# A helical minibinder against the LppP/LprE lipoprotein

A phenylalanine sits in a loop of the target, just after a run of three aspartates and just before a pair of cysteines. It marks the site studied here, a patch made mostly of loops on a mycobacterial lipoprotein of the LppP/LprE family. The binder is a helical protein of 78 residues.

Target sequence: MPATTPAVPASGPCLDVDSPVVTDAIGTLGTDVNGGSWIPRSASEEQIGNCPDLLWVSVDGDGVGDATYQSHVLFFHDGTYLGTATSKPYSYTHVIDSNKNSVSVQYRWLLDDDAFCCPQGGPNIVNFTWNGSAVVADGQFPPS

Starting binder: SLKEELEKNFEEVVEELKKEAKEVAKKEGLSPEAFEELSGFFGDFRFVFKQKEFKSVEELEKWMRRKFVKNVEEFLKQ

Predicted starting complex, target first:
Amino acid sequence: MPATTPAVPASGPCLDVDSPVVTDAIGTLGTDVNGGSWIPRSASEEQIGNCPDLLWVSVDGDGVGDATYQSHVLFFHDGTYLGTATSKPYSYTHVIDSNKNSVSVQYRWLLDDDAFCCPQGGPNIVNFTWNGSAVVADGQFPPS
Amino acid sequence: SLKEELEKNFEEVVEELKKEAKEVAKKEGLSPEAFEELSGFFGDFRFVFKQKEFKSVEELEKWMRRKFVKNVEEFLKQ
Repeated sequence: MPATTPAVPASGPCLDVDSPVVTDAIGTLGTDVNGGSWIPRSASEEQIGNCPDLLWVSVDGDGVGDATYQSHVLFFHDGTYLGTATSKPYSYTHVIDSNKNSVSVQYRWLLDDDAFCCPQGGPNIVNFTWNGSAVVADGQFPPS
Repeated sequence: SLKEELEKNFEEVVEELKKEAKEVAKKEGLSPEAFEELSGFFGDFRFVFKQKEFKSVEELEKWMRRKFVKNVEEFLKQ
């Protein structure tokens, strides 16, 4: 048994949303555009023994707004924070699928005549893949 | 500056639209709870205003009034 490596948890989630690695990562985001904090809403659920290479946390800004609140998706590999899916946050952003090394994120956006509930822009799906050294995006982000 | 003019106009139009929302609530007979739901999209105006670029006060006001109509129409369909 290696004596100098950090202890590997015997059981539990591959990514603990309450762990320092995640809470510190969220702390780097600042506030949303309406001054809100970033609140985790969903995340990778795999358990130790079956961890994917690419893990994620989706956070929503809690600034006032019913429908247009912003989101970030944060990526992790093997206990290390990799950064956000995008440099700026987007509204109407949802993780819709994931597998061993990839995460699929759906983006929608408002068109000129859309009510705030009801974006008709998109959906665009962007696939984020861990390639062994970095996260690579494939797909189109919302315009502008 | 244009930024300062846009912010002032935004706040003025928001207050005007809040008054119009009250008139809609009266006309439609909305409960206090339904009116609070209807009023929720004013926070969404601010989210979008802070993210969208407007070239003039006229463009901003036109956009806000169009969005108001669309949001009220969608709410009343429910």

All structures here are computed, and each change's effect is inferred from them rather than measured.

The phenylalanine is target Phe116. Binder helix 2 meets it with Phe41, Asp44, Phe45 and Val48, and also lies across target Val33, Asn34 and the stretch from Gly63 to Gln70. Binder helix 3 follows the target loop from Leu111 to Cys118. Each candidate is made from, and compared with, the working design, the best one so far.

## The middle of helix 2

Following the changes Phe47 to Trp and Lys70 to Leu, the target is predicted to be bound better than by the starting design. Like the phenylalanine, the tryptophan lies against target Val33, Thr68 and Tyr69, but it adds a hydrogen bond to the backbone of target Val64. Leu70 rests on target Asp113 as the lysine did. The new bond may help, though the two changes cannot be separated. Both are carried forward.

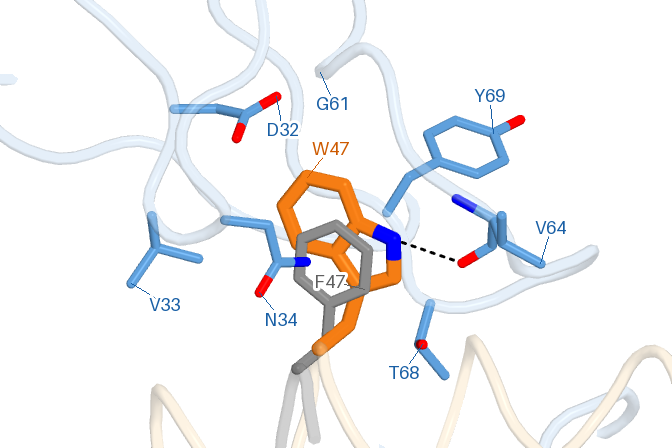
Phe47 to Trp near target Val33, Val64, Thr68 and Tyr69, with the old side chain gray, the new one orange and target residues blue. Each close-up shows one of several predicted models, with close polar atoms joined by dashes; the text counts only contacts that most of the models share.

Per the model, Val48 to Ala probably lowers affinity for the target. Valine touches both target Thr68 and Phe116, whereas alanine reaches only Phe116. Its branched side chain apparently fills a useful space between the two loops, and Val48 stays.

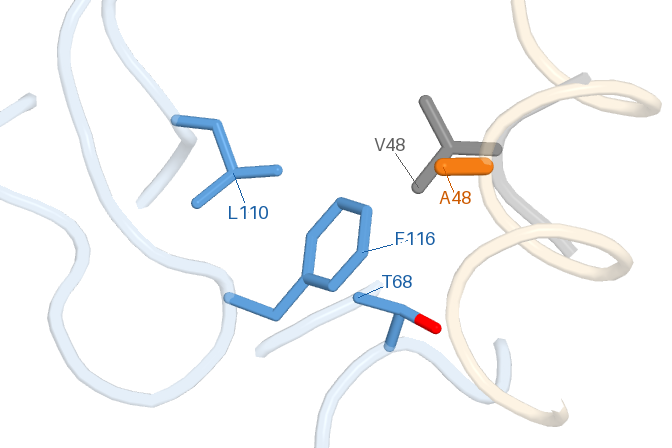
Val48 to Ala beside target Thr68, Leu110 and Phe116.

The next candidate combines Asp44 to Lys, Trp47 to His and Leu70 to Arg, and predicted binding worsens sharply. Binder Asp44 hydrogen-bonds to the backbone of target Asp66, Ala67 and Thr68 and to the Thr68 hydroxyl; lysine keeps none of these bonds. His47 finds new polar partners but leaves target Val33, while Arg70 bonds to the backbone of target Asp113. The lost aspartate bonds are a plausible cause, and the candidate is dropped.

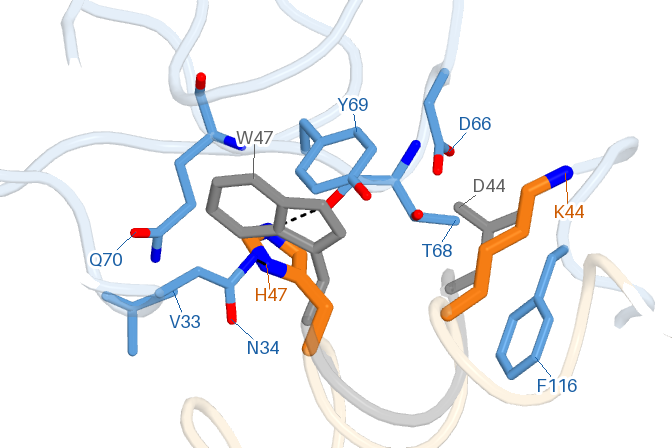
Trp47 to His and Asp44 to Lys among target Val33, Asn34, Asp66, Thr68 and Phe116.

## Helix 3 and the Phe116 loop

Applied together, Lys67 to Gly and Asn71 to His are predicted to be highly detrimental to binding. The lysine bonds to the backbone of target Leu111, Asp112 and Asp114, the asparagine bonds to that of Phe116, and both touch the Phe116 residue. Neither replacement holds a steady contact. Helix 3 seems to lose much of its grip, so both originals stay.

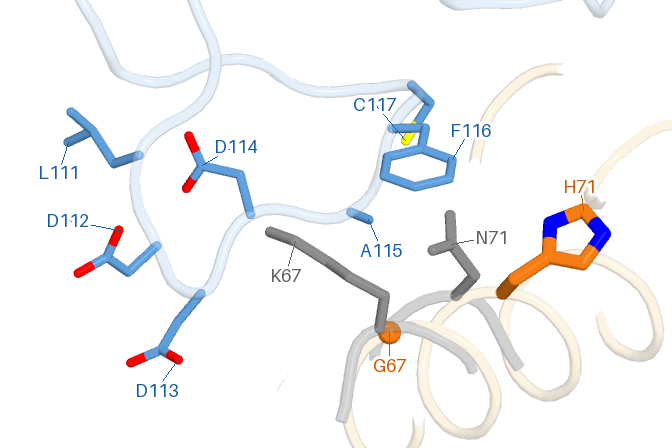
Lys67 to Gly and Asn71 to His along the target loop from Leu111 to Cys117.

For the variant with Asn71 to Ile and Glu74 to Phe, the modelled interface binds far worse. Isoleucine still meets target Phe116, but its side chain cannot hydrogen-bond to the backbone there. Phe74 gives up the glutamate's contacts with target Ala115, Cys117 and Cys118. Exposed loop backbone may be poorly served by nonpolar replacements, and neither is kept.

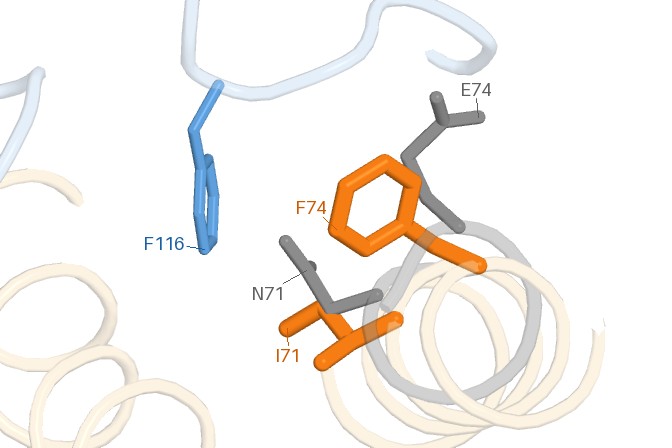
Asn71 to Ile and Glu74 to Phe near target Phe116, with the old binder laid onto the new pose.

## Helix 2 and the Asp66 loop

Following the change Trp47 to Arg, the target is expected to be bound better than by the working design. Arginine retains the contacts with target Val33, Thr68 and Tyr69. It also forms a salt bridge with target Asp66 and hydrogen-bonds to Thr68 and the Asp62 backbone. A long aliphatic stem with a charged tip seems well suited to a spot that is partly nonpolar and partly acidic. Arg47 enters the working design.

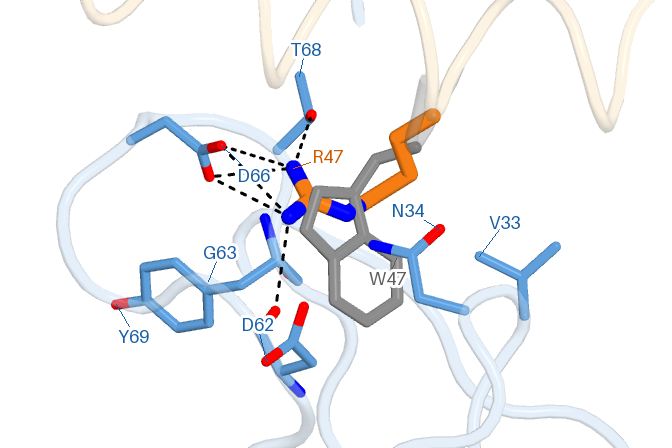
Trp47 to Arg among target Val33, Asp62, Asp66, Thr68 and Tyr69.

Per the model, Gly40 to Gln, Phe41 to Leu and Phe45 to Leu together probably boost affinity. Leu45 still packs against target Phe116, Leu41 only grazes it, and binder Trp63 loses contact with it. Gln40 just brushes target Gly65 and Asp66. The contacts do not explain the gain, although glutamine generally favors a helix more than glycine does. All three changes are carried forward.

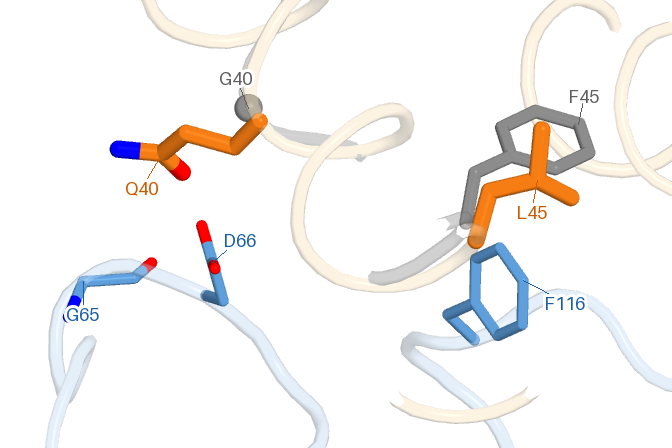
Phe45 to Leu and Gly40 to Gln near target Gly65, Asp66 and Phe116.

With Gln40 to Arg, Asp44 to Arg and Leu70 to His, computed binding worsens. Arg44 replaces a like-charge pairing with a salt bridge to target Asp66, but forfeits the aspartate's bonds to target Ala67 and Thr68. His70 hydrogen-bonds to target Asp113, Arg40 finds no lasting partner, and binder Arg47 slips off target Val33 and Tyr69. Better charge matching apparently does not repay these losses, and the working design stands.

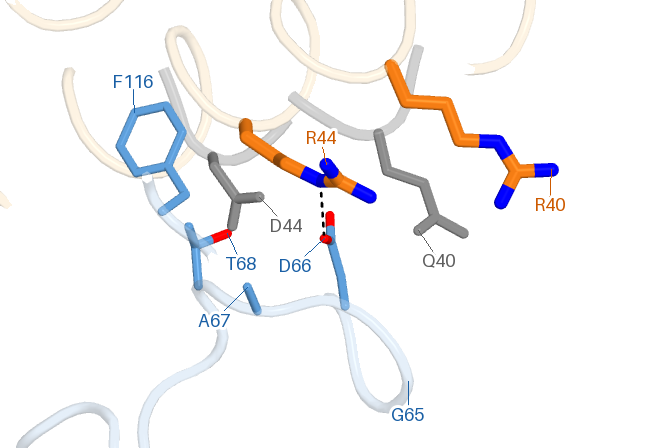
Asp44 to Arg and Gln40 to Arg beside target Asp66, Ala67, Thr68 and Phe116.

Applied to this binder, Arg47 to Leu is predicted to be detrimental to binding. Leucine only skims target Val33, Thr68 and Tyr69, and it cannot form the salt bridge or side-chain hydrogen bonds. This single change suggests that the position benefits from reach and a polar group, so arginine stays.

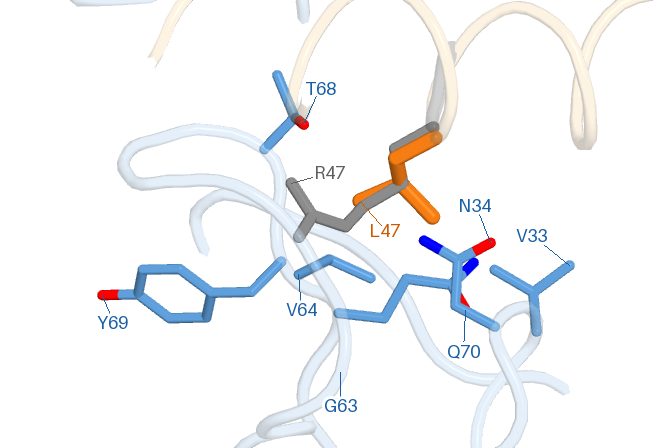
Arg47 to Leu near target Val33, Asn34, Val64, Thr68 and Tyr69.

## Positions 67 and 74 on helix 3

For the variant with Asp44 to Leu, Lys67 to Arg and Glu74 to Leu, the interface is predicted to bind far worse. The model cannot place the binder reliably, so no new contacts can be read. Leucine lacks the carboxylate that Asp44 offers target Ala67 and Thr68, but the other changes may contribute. None is adopted.

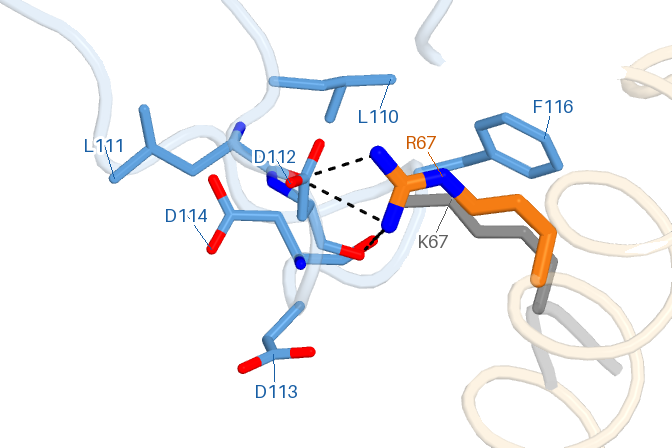
Lys67 to Arg beside target Leu111, Asp112, Asp114 and Phe116.

Following the changes Gln40 to Leu and Lys67 to Met, the target is expected to be bound about as well as by the working design. Leu40 settles against target Gly65 and Asp66. Methionine keeps the lysine's contact with target Phe116 while losing its bonds to the loop backbone. Either those bonds matter little or the new packing offsets them. The working design is unchanged.

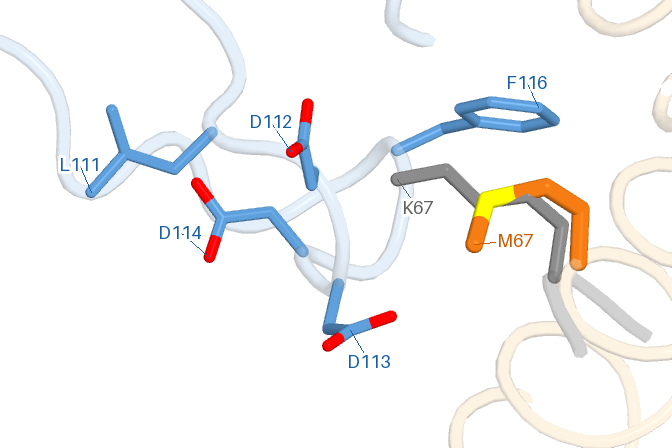
Lys67 to Met near target Leu111, Asp112, Asp114 and Phe116.

Per the model, Lys67 to Gln probably leaves affinity about the same. Glutamine still lies against target Phe116 and, of the lysine's backbone partners, retains Asp114. A positive charge therefore seems unnecessary here despite the acidic neighbors. What lysine, methionine and glutamine share is a flexible, unbranched chain that reaches Phe116. With no gain, Lys67 remains.

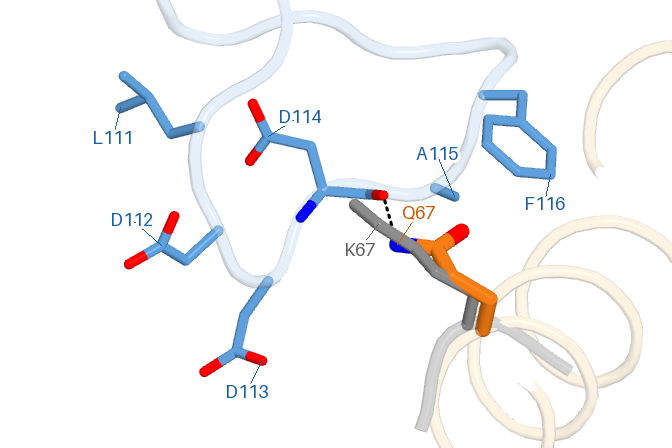
Lys67 to Gln beside target Asp114, Ala115 and Phe116.

When Glu74 is changed to Ala, predicted binding holds. Glutamate rests on target Ala115, Cys117 and Cys118, whereas alanine makes only glancing contact with the first two. That packing appears to contribute little, which points suspicion toward the accompanying changes in earlier candidates altered at 74, without clearing the bulkier replacements. Glu74 is retained.

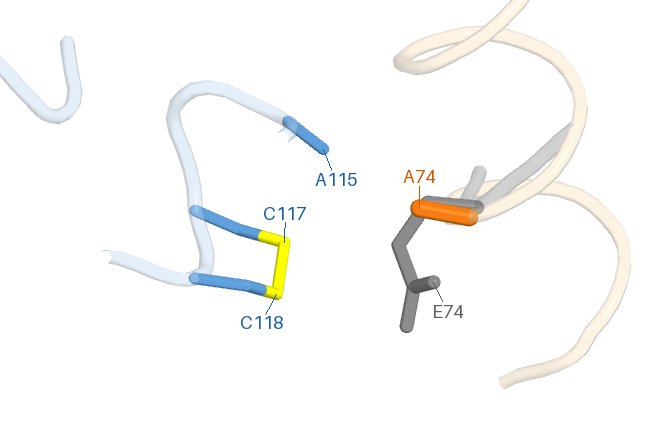
Glu74 to Ala near target Ala115, Cys117 and Cys118.

## Side chains facing Thr68

Applied to this binder, Asp44 to Pro is predicted to be detrimental to binding. Proline still touches target Asp66, Thr68 and Phe116, but the hydrogen bonds to Ala67 and Thr68 disappear. Packing alone seems a poor substitute, and proline may also strain the helix. The change is not kept.

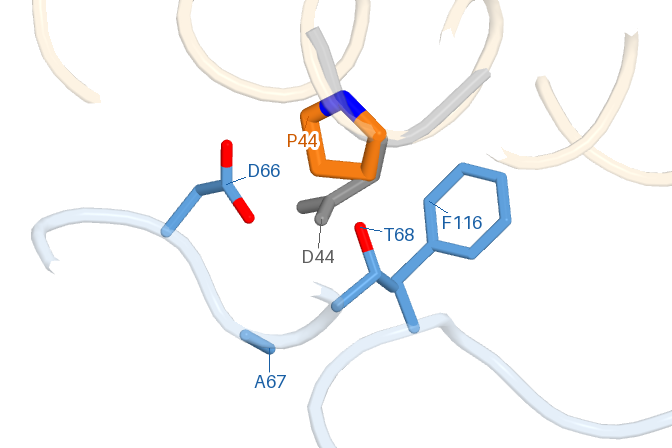
Asp44 to Pro among target Asp66, Ala67, Thr68 and Phe116.

For the Asp44 to Gly variant, the modelled interface binds far worse. Glycine loses the packing as well as the aspartate's bonds, leaving only a hydrogen bond from its own backbone to target Asp66. Read alongside proline, this suggests that Asp44 both fills space and bonds to the loop, benefits that outweigh the nearby like charge. Aspartate stays.

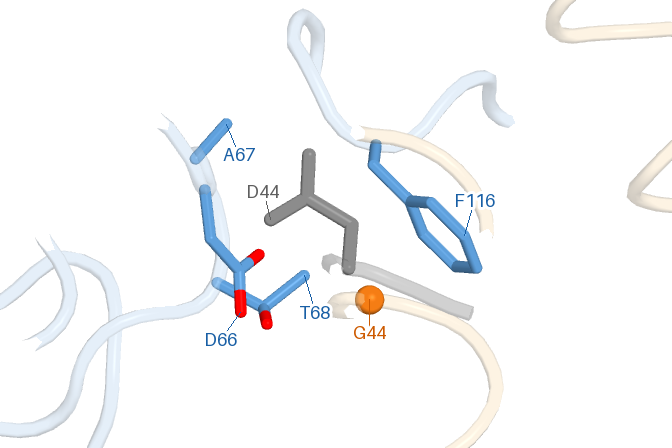
Asp44 to Gly beside target Asp66, Ala67, Thr68 and Phe116.

Following the changes Arg47 to Lys and Glu74 to Asn, the target is predicted to be bound worse than by the working design. Lysine preserves the salt bridge to target Asp66 and the contacts with Val33 and Tyr69, but loses the bonds to Asp62 and Thr68. Asn74 touches only target Ala115. Since alanine is tolerated at 74, the loss of arginine's broad hydrogen-bonding tip is the likelier cause. Neither change is adopted.

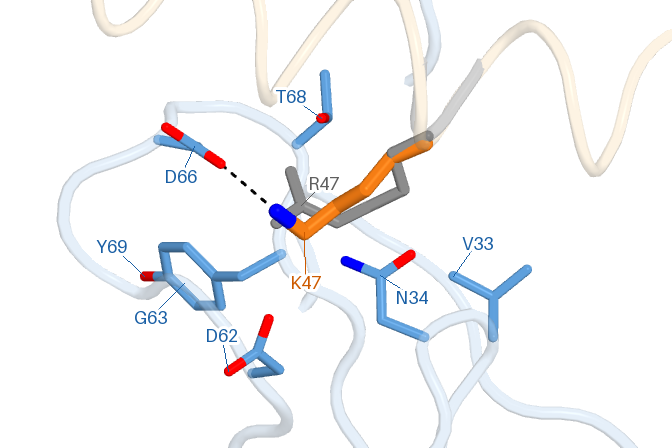
Arg47 to Lys among target Val33, Asp62, Asp66, Thr68 and Tyr69.

## The residues around Phe116

Per the model, Leu45 to Lys with Arg47 to Leu probably lowers affinity greatly. No dependable arrangement of the complex emerges. Leu47 alone costs less, so replacing the leucine against target Phe116 with a charged side chain probably adds to the damage. The candidate is set aside.

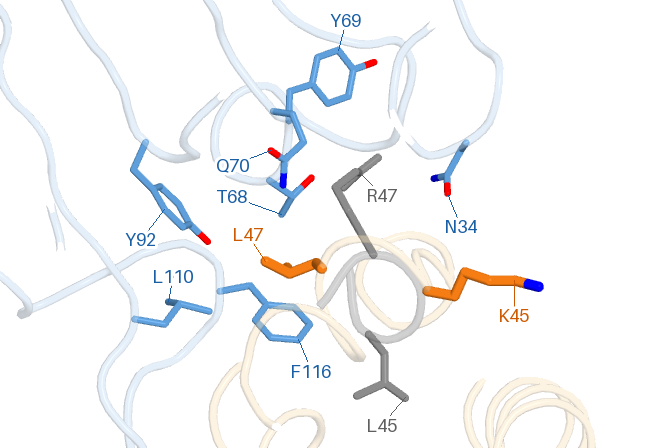
Arg47 to Leu and Leu45 to Lys near target Thr68, Tyr69, Leu110 and Phe116.

With Gly43 to Asn and Lys67 to Tyr, predicted binding worsens sharply, and the binder's position becomes uncertain. In the working design, Gly43 just brushes target Asp66 and Lys67 lies along the Phe116 loop. Added bulk could crowd either place, but no contacts are available to show which. Both originals remain.

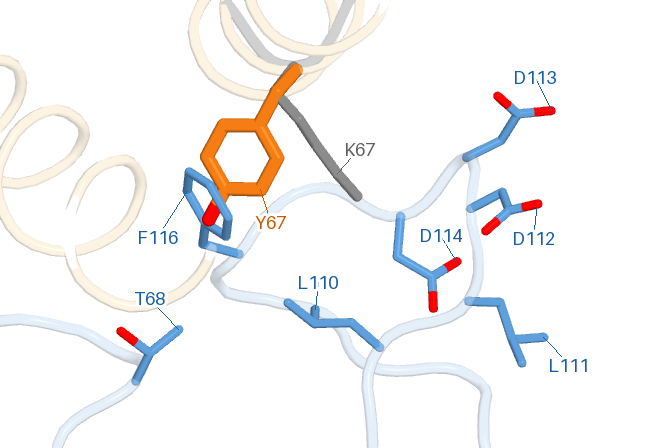
Lys67 to Tyr near target Leu111, Asp114 and Phe116, with the variant laid onto the earlier design's pose.

Applied together, Leu41 to Pro, Val48 to Gln and Lys50 to Ala are predicted to be highly detrimental to binding. Again the model finds no convincing placement. Proline may distort helix 2, glutamine puts a polar group where valine meets target Thr68 and Phe116, and alanine lacks the lysine's reach toward target Val33 and Asn34. Their shares cannot be assigned, and none is kept.

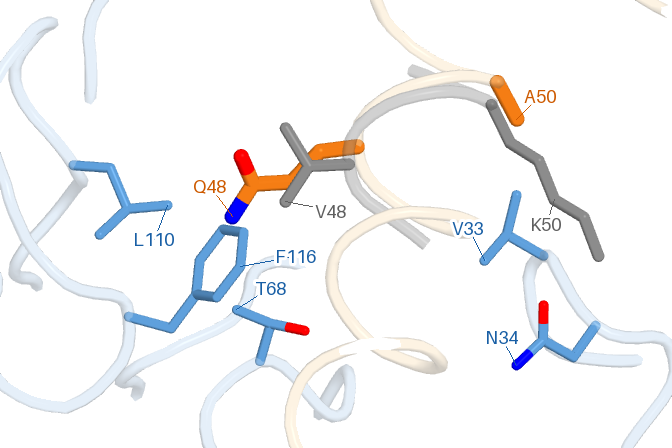
Val48 to Gln and Lys50 to Ala near target Val33, Asn34, Thr68 and Phe116, with the variant laid onto the earlier design's pose.

## What the target asks of a binder

The best design carries Gly40 to Gln, Phe41 to Leu, Phe45 to Leu, Phe47 to Arg and Lys70 to Leu. It is predicted to bind far better than the starting design, and its interface is modelled with confidence.

Final binder: SLKEELEKNFEEVVEELKKEAKEVAKKEGLSPEAFEELSQLFGDLRRVFKQKEFKSVEELEKWMRRKFVLNVEEFLKQ

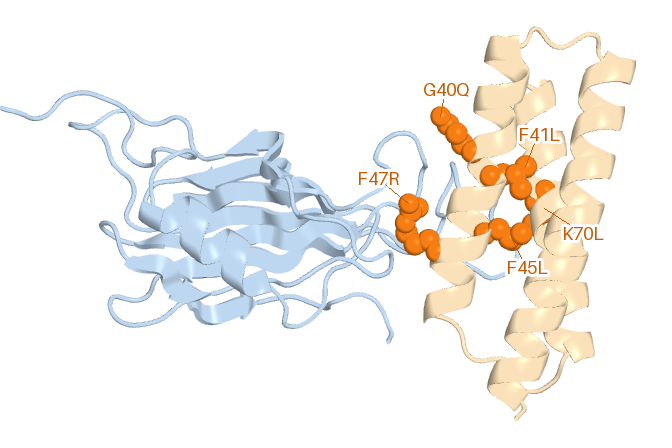
The whole final complex, with the target pale blue, the binder pale orange and side chains that differ from the start as orange spheres.

The predictions favor two polar anchors on binder helix 2. Aspartate at 44 bonds to target Ala67 and Thr68, and arginine at 47 lies over target Val33 and Tyr69 while reaching Asp62, Asp66 and Thr68. Around target Phe116, they favor moderate nonpolar side chains: valine at 48 and, on less direct evidence, leucine at 45.

On helix 3, position 67 accepts a flexible chain that reaches target Phe116, charged or not, and position 74 tolerates alanine. Asn71, which bonds to the target backbone at Phe116, looks worth keeping, although it is never changed alone.

The predictions argue against replacing Asp44, even to match the target's negative charge, against trading Arg47 for leucine or probably lysine, and against trimming Val48. More tentatively, they disfavor a charge at 45, added bulk at 43 or 67, and proline within helix 2.